# Mutations in a nanobody designed against a Skermanella protein

The target was the MIP18 family-like domain-containing protein from Skermanella.

Target sequence: MTPNTPEAAAWDALTQVIDPETELSIVNMGLVYDIDGTPDGLLVRLTLTHPSCPMGELIVQQAEKALAAISTPACSARIELTFDPPWTPDLITPEGRRQLDRAGD

Starting nanobody, numbered sequentially along the chain: EVQLVESGGGLVQPGGSLRLSCAASGFAFSGSHMSWVRQAPGKGLEWVATIWYNGRNIDYVDSVKGRFTISRDNAKKSLYLQMNSLRAEDTAVYYCARVRPPNREIAYRGQGTLVTVSS

Co-folded model of the target and the binder:
Amino acid sequence: MTPNTPEAAAWDALTQVIDPETELSIVNMGLVYDIDGTPDGLLVRLTLTHPSCPMGELIVQQAEKALAAISTPACSARIELTFDPPWTPDLITPEGRRQLDRAGD
Amino acid sequence: EVQLVESGGGLVQPGGSLRLSCAASGFAFSGSHMSWVRQAPGKGLEWVATIWYNGRNIDYVDSVKGRFTISRDNAKKSLYLQMNSLRAEDTAVYYCARVRPPNREIAYRGQGTLVTVSS
Repeated sequence: MTPNTPEAAAWDALTQVIDPETELSIVNMGLVYDIDGTPDGLLVRLTLTHPSCPMGELIVQQAEKALAAISTPACSARIELTFDPPWTPDLITPEGRRQLDRAGD
Repeated sequence: EVQLVESGGGLVQPGGSLRLSCAASGFAFSGSHMSWVRQAPGKGLEWVATIWYNGRNIDYVDSVKGRFTISRDNAKKSLYLQMNSLRAEDTAVYYCARVRPPNREIAYRGQGTLVTVSS
């Protein structure tokens, strides 16, 4: 899939960021709530499985690095960390659930 | 400006099929997850299906699984819903929508296309 838009490029870049506890990408964990275009660039709404997640700072840093790699002066991306609504396991994507099922073989 | 234009609705007998189309413009369609939502007479909006910007993840409400197929064509900026084995309870106005996960709050939707399933 070749990205046609900055939003598609951002989704693809964030797929590379892995939650170390599940080994799923943060995208397949359902931690990326939305990527929206604004006049200032892209706004990425990101969450964690819990506000006190010990890996949270690492995940945010890795997401920032991934987004920086696709950013240009004309279109940059920023992360809004939110817990509204709180994450639940129902937000794991169908692809993520399939990967977890295979890991539980 | 953002436009989502649905088409393909109509009157069909139970067990029949329809294919809905949605033409999109004015936003980053190829970078947006897209959904079909529907509203039955006198009811609230019900989420039907979502397809990711790249087509890799697809999900359906349980009541349509195995009968409906969502698809997209990013080159044509189009979203589709193939509806098979239609039942009376599928009667609704169907909307092409961009929703904001995870709550499925509607960011944009079209005017809708009416599907009536009746004997």

All structures and binding effects described here were computed rather than measured.

## 1. N103D

The first mutation, N103D, placed a negative charge at a CDR3 position that had no lasting contact with the target. Relative to the starting design, which served as the reference, it did not appreciably alter the predicted association. The aspartate found no stable partner either, which probably explained the indifference. N103 was retained.

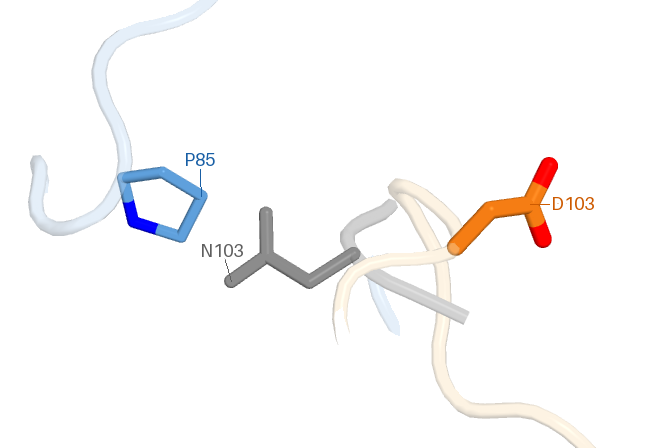
N103D near target P85, with the old side chain in gray, the new one in orange and the target in blue. Dashes in these pictures mark polar contacts in a single prediction; a bond that most other predictions lack is treated as absent in the text.

## 2. S30D

S30D replaced a CDR1 serine that only grazed target N4, T5 and A8. Tighter binding was computed for this mutant, and it became the reference. D30 hydrogen-bonded to the backbone of target N4, and both bonded to and rested against T5. A carboxylate reaches farther than a serine hydroxyl and is a strong acceptor, which likely suited the donors near the target's N-terminus.

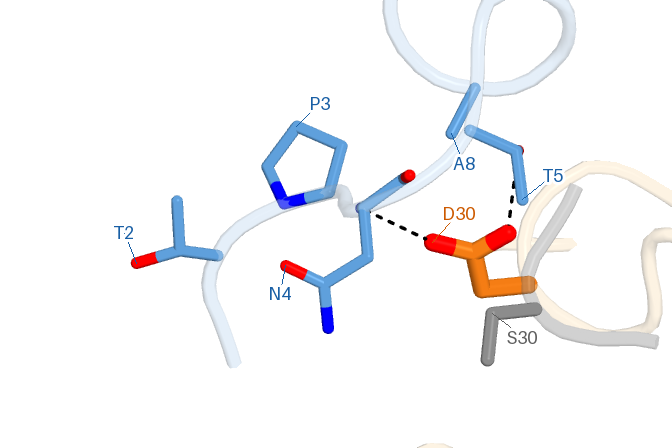
S30D beside target N4, T5 and A8.

## 3. D30K/G31N

D30K/G31N reversed the charge beside target N4 and T5 and added a side chain to the neighboring glycine, whose backbone hydrogen-bonded to target W11. With both mutations installed, the nanobody was predicted to be a far inferior binder. It could not be placed reliably on the target, so no new contacts could be assigned. Loss of the acceptor, crowding at position 31, or both may have been responsible.

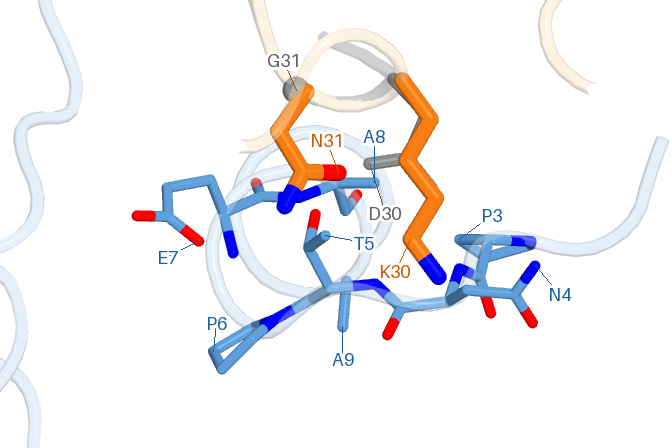
D30K/G31N laid onto the reference pose, near target residues P3 to A9.

## 4. D30P

D30P put proline in place of the aspartate bonded to target N4 and T5. This made the nanobody bind worse in the prediction, and D30 stayed. Proline still lay against target T5, but the hydrogen bonds were gone. Binder A28 also lost contact with T5, while binder D59 came to touch target P94. Nonpolar contact at position 30 appeared to be a poor substitute for hydrogen bonding.

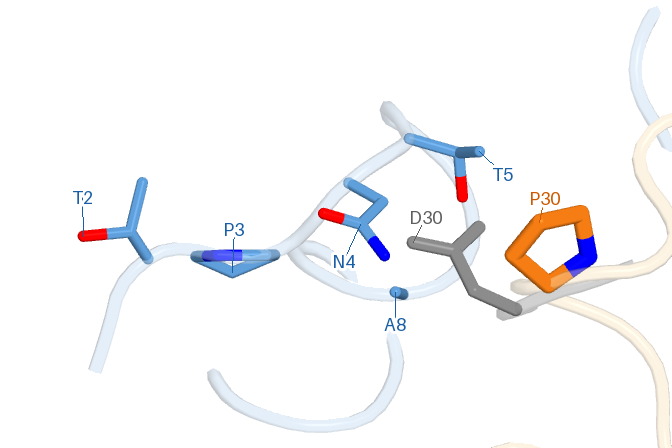
D30P beside target N4, T5 and A8.

## 5. D30G/Y53N

D30G/Y53N removed the side chain facing target N4 and T5 and shortened a CDR2 tyrosine, which lay against target A8, W11 and D12 and hydrogen-bonded to D12. The pair pushed predicted binding sharply downward and was not kept. No dependable model of the complex emerged. The mutant plausibly lost support from both loops at once, although the share of each mutation could not be determined.

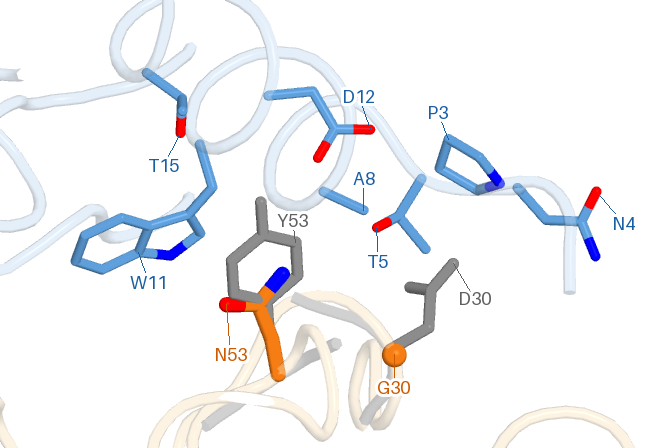
D30G/Y53N laid onto the reference pose, with target N4, T5, A8, W11 and D12.

## 6. G31L

G31L introduced a bulky hydrophobic group where the CDR1 backbone bonded to target W11. Relative to the reference, it greatly weakened the predicted association, leaving no credible binding arrangement. Glycine permits close approach and backbone angles that are difficult for other residues. Either property could have mattered beside this target helix, and G31 was retained.

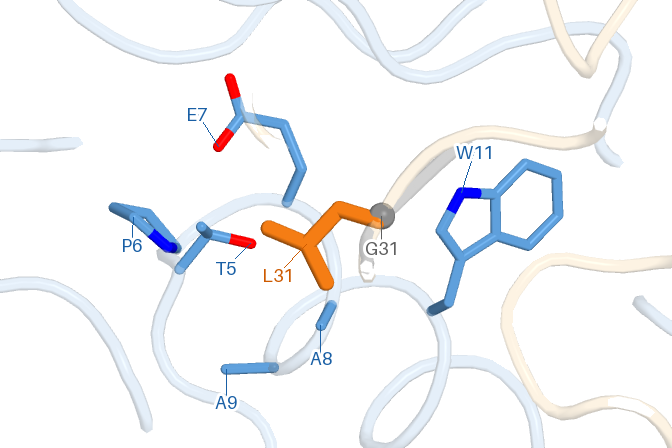
G31L superimposed on the reference pose, near target E7, A8 and W11.

## 7. W52F

W52F reduced the size of a CDR2 aromatic residue that rested on target V27 and T93. Much tighter binding was computed, and the mutant became the reference, now carrying S30D/W52F.

F52 kept the contact with target T93 and gave up V27, so its own contacts did not explain the gain. The smaller ring may have let the loop settle more comfortably. Consistent with this, binder N57 in the new reference reached target N28 and T93, which it had not done in the starting design.

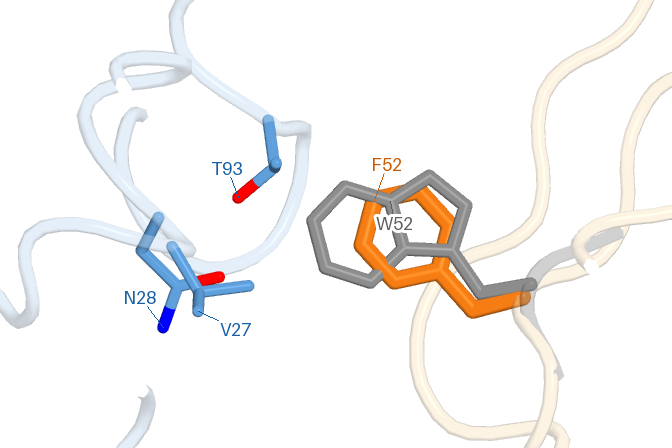
W52F among target V27, N28 and T93.

## 8. N57H

N57H altered the CDR2 asparagine that lay against target T93 and P94 and hydrogen-bonded to target N28 and the backbone of E95. With histidine installed, the nanobody was expected to be a far poorer binder, so N57 stayed. H57 kept only the contact with target P94. Binder R56 also lost its salt bridge to target E95, and binder Y53 left target A8. The ring probably could not reproduce the bonding geometry of the compact amide and disturbed the surrounding loop.

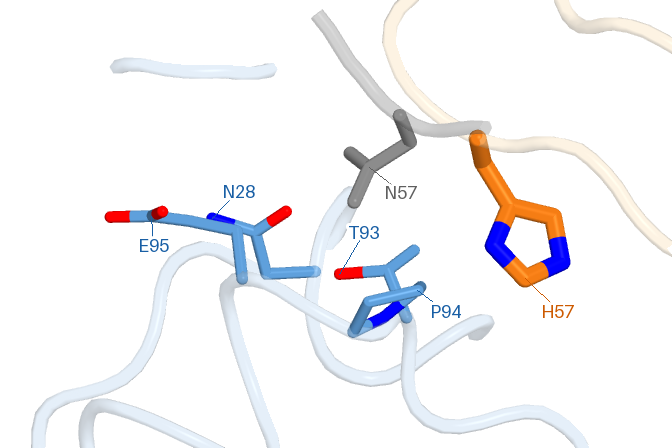
N57H with target N28, T93, P94 and E95.

## 9. H33N/P101L

H33N/P101L changed a CDR1 histidine that leaned on target W11 and a CDR3 proline that only brushed target Y33 and R45. Together the mutations made the nanobody bind better in the prediction, and both joined S30D/W52F in the reference.

Binder N33 scarcely reached target W11, but L101 packed against target Y33, and their backbones formed a hydrogen bond. Contact with target A8 passed from binder Y53 to D30. Unlike proline, leucine has a backbone NH to donate, which offered a likely reason for the gain. Neither mutation was tried alone, however, so the credit belonged to the pair.

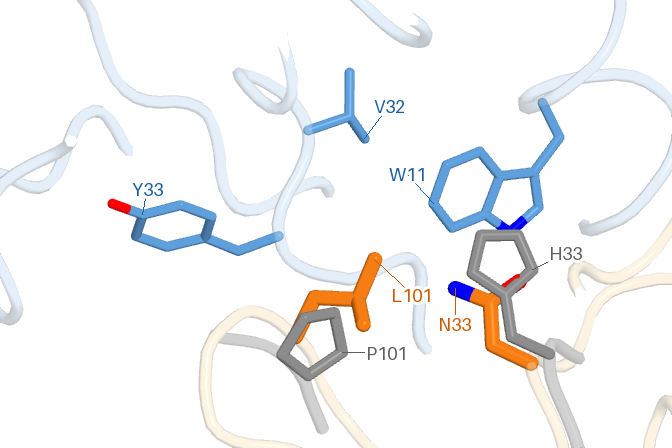
H33N/P101L with target W11, V32 and Y33.

## 10. D30E/R98K

D30E/R98K preserved charge at both positions. Binder D30 now hydrogen-bonded to the side chain and backbone of target T5 and touched A8, while R98 in CDR3 formed a salt bridge with target D34 and bonded to the backbone of I35. The pair drove predicted binding steeply downward and was set aside.

E30 merely touched target T5, and K98 kept the salt bridge without the bond to I35. Binder R100 no longer packed against target D34, and L101 lost its backbone bond to target Y33. New contacts of binder Y53 with target A8 and binder D59 with target P94 did not compensate. Charge alone was apparently insufficient at one or both sites.

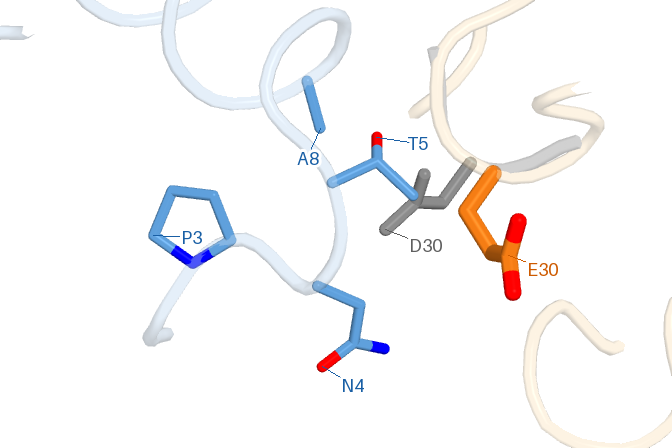
D30E beside target N4, T5 and A8.

## 11. Y53G/V99T

Y53G/V99T removed the ring that met target W11 and D12 and added polarity at a CDR3 valine in marginal contact with target D34. Compared with the reference, the modelled association was much weaker, and neither mutation was kept. G53 hardly reached W11, and T99 had no persistent partner. Binder D30 exchanged its former interactions with target T5 for a hydrogen bond from its own backbone. Loss of the tyrosine seemed the likelier cause, though it was not isolated.

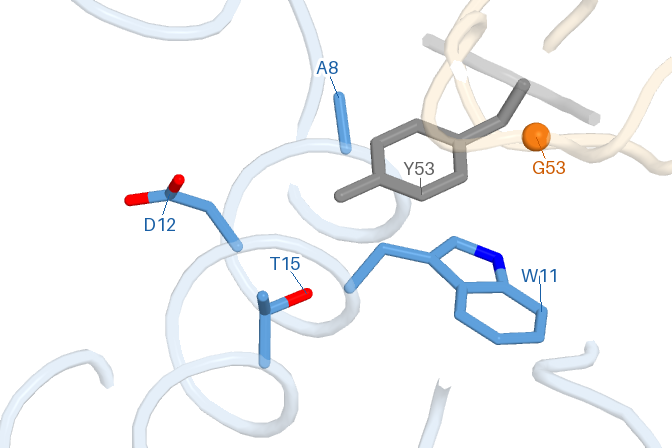
Y53G facing target A8, W11, D12 and T15.

## 12. R100K

R100K replaced a CDR3 arginine that lay against target D34 and formed a salt bridge with it. Essentially unaltered binding was computed, and the reference kept R100. Lysine preserved the packing but not the salt bridge. That bridge may have contributed little because binder R98 already paired with the same carboxylate.

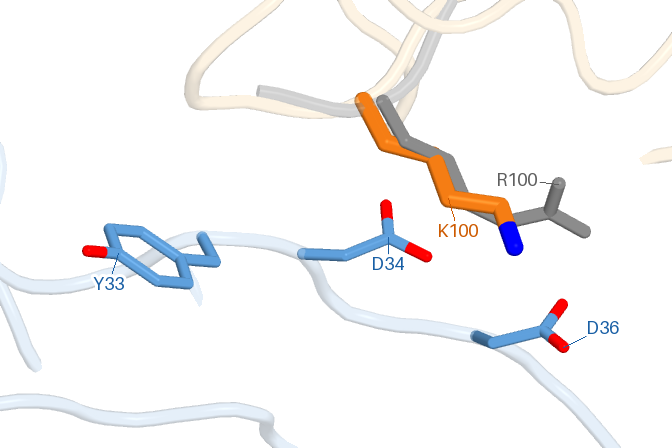
R100K near target Y33, D34 and D36.

## 13. G31T

G31T placed a branched side chain on the CDR1 residue whose backbone bonded to target W11. With threonine installed, the nanobody was predicted to be a markedly inferior binder, and its position on the target was uncertain. Threonine is smaller and more polar than leucine, yet fared similarly. This suggested that the site needed the small size or backbone freedom of glycine, which was again retained.

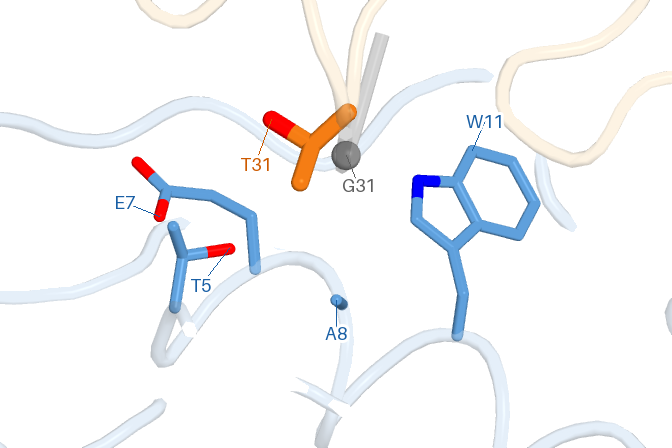
G31T laid onto the reference pose, near target T5, E7, A8 and W11.

## 14. R98Y

R98Y substituted a neutral aromatic residue for the arginine that engaged target D34 and the I35 backbone. It made the nanobody a weaker predicted binder and was not adopted. Y98 hydrogen-bonded to D34, but the salt bridge and the bond to I35 disappeared. So did the backbone bond from binder L101 to target Y33 and the packing of binder R100 on target D34, while binder Y53 replaced D30 against target A8. Arginine thus seemed to help hold CDR3 along the target strand.

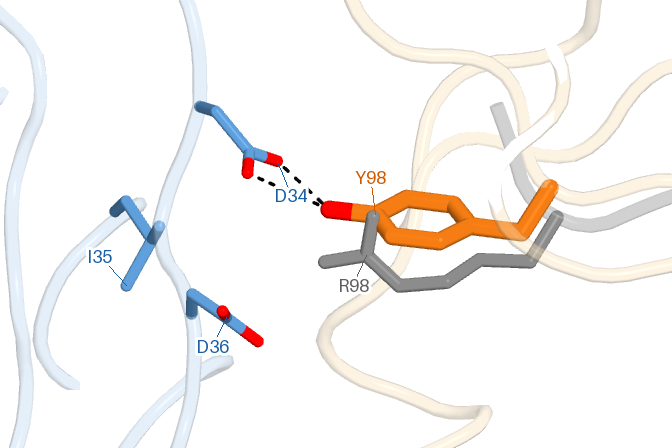
R98Y beside target D34, I35 and D36.

## 15. Y53R

Y53R put a positive charge in place of the tyrosine that touched target W11 and hydrogen-bonded to D12. The mutation pushed predicted binding downward, and Y53 stayed. R53 contacted target A8 and W11 and formed a salt bridge with D12, but binder R56 lost its bridge to target E95. The new ion pair probably did not repay that loss and the replacement of a rigid ring by a flexible chain.

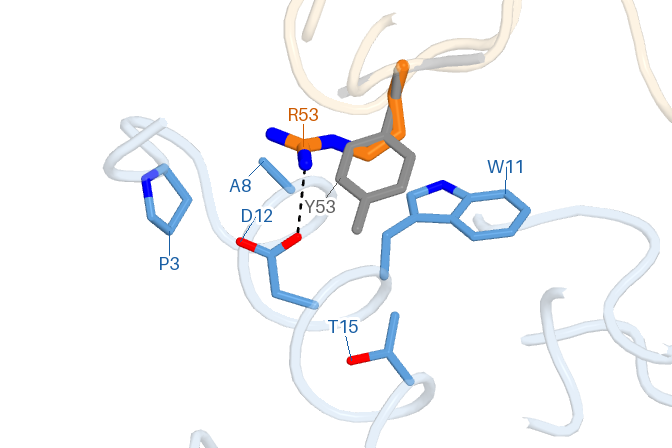
Y53R facing target A8, W11 and D12.

## 16. R98F

R98F installed a nonpolar ring where arginine bonded to target D34 and I35. Relative to the reference, it severely weakened the computed association and was discarded. F98 made no sustained contact. As with tyrosine, binder R100 lost its packing and L101 its backbone bond, although here binder D59 gained contact with target P94. The milder penalty for tyrosine suggested that its hydroxyl had rescued part of the interaction with D34.

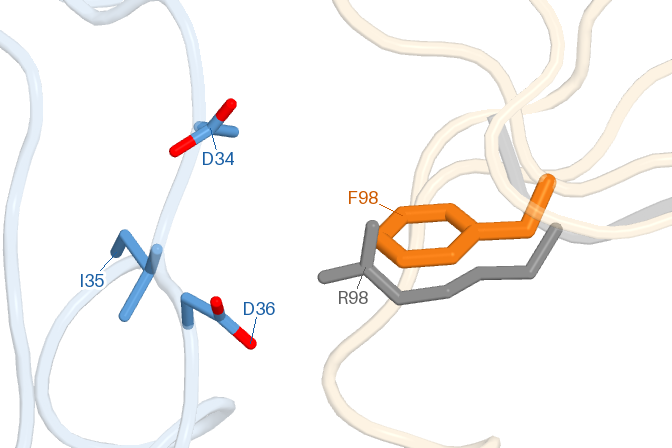
R98F beside target D34, I35 and D36.

## 17. D30Q/I58Y

D30Q/I58Y neutralized and lengthened the residue bonded to target T5 and enlarged a CDR2 residue that skimmed target P94. Weaker binding was computed, and the reference was unchanged. Q30 touched target N4 and T5 without hydrogen bonding, while Y58 remained at the fringe of P94. The lost bonds were the more plausible cause, as with D30P, but an effect of I58Y could not be excluded.

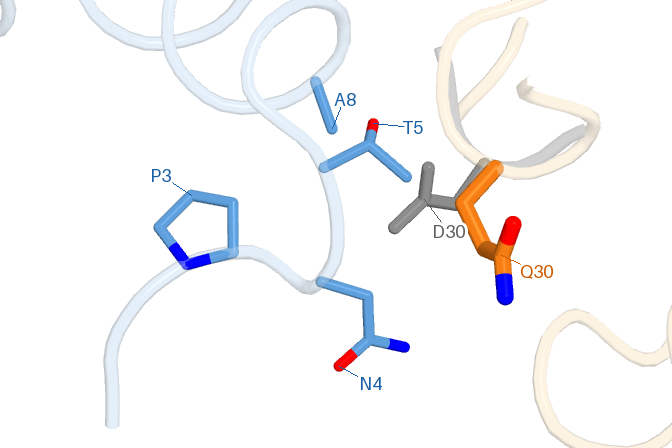
D30Q beside target N4, T5 and A8.

## 18. Y53I

Y53I exchanged the tyrosine against target W11 and D12 for a branched aliphatic residue. With isoleucine in place, the nanobody was expected to be an inferior binder, so tyrosine was kept. I53 still touched W11 but no longer engaged D12. Hydrophobic contact apparently supplied only part of what tyrosine offered this helix.

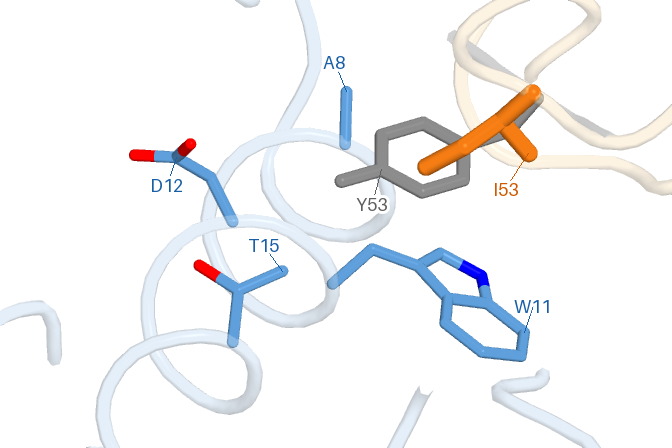
Y53I facing target A8, W11, D12 and T15.

## What the predictions favored

The best design of the series was mutant 9, carrying S30D/H33N/W52F/P101L. It was predicted to bind far better than the starting nanobody, and its interface was modelled with confidence.

Final sequence: EVQLVESGGGLVQPGGSLRLSCAASGFAFDGSNMSWVRQAPGKGLEWVATIFYNGRNIDYVDSVKGRFTISRDNAKKSLYLQMNSLRAEDTAVYYCARVRLPNREIAYRGQGTLVTVSS

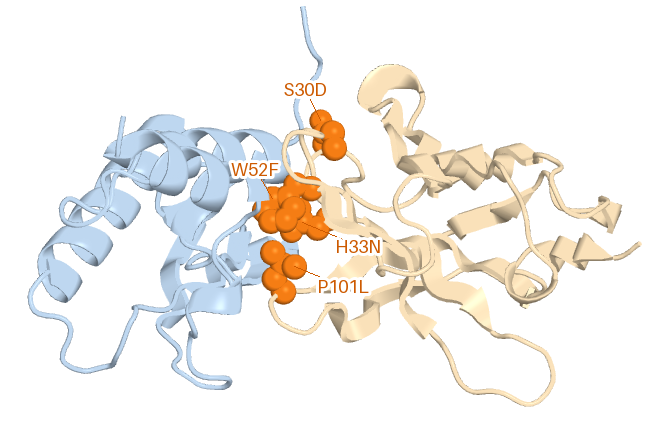
The final complex, with the target in pale blue, the binder in pale orange and the side chains that differ from the start as orange spheres.

In CDR1, the predictions favored aspartate at position 30 to hydrogen-bond with target T5, and glycine at 31 beside target W11, with binder A28 resting on target T5 and E7. In CDR2, they favored phenylalanine over tryptophan at 52, against target T93, and tyrosine at 53, offering a ring to target W11 and a hydroxyl to D12. A compact asparagine at 57 suited target N28 and T93 to E95, alongside the salt bridge from binder R56 to target E95.

In CDR3, the preferred residue at 98 was arginine, which engaged both target D34 and the I35 backbone. Leucine at 101, favored together with asparagine at binder position 33, paired with target Y33, while binder P102 lay against target Y33, P85 and L91. Binder positions 100 and 103 tolerated the conservative changes tried.

The predictions argued against adding a side chain at binder position 31, giving up the hydrogen bonds at 30, replacing the tyrosine at 53, or putting a ring at 57 or 98. Overall, they favored polar groups whose length and shape suited the target's backbone as well as its side chains.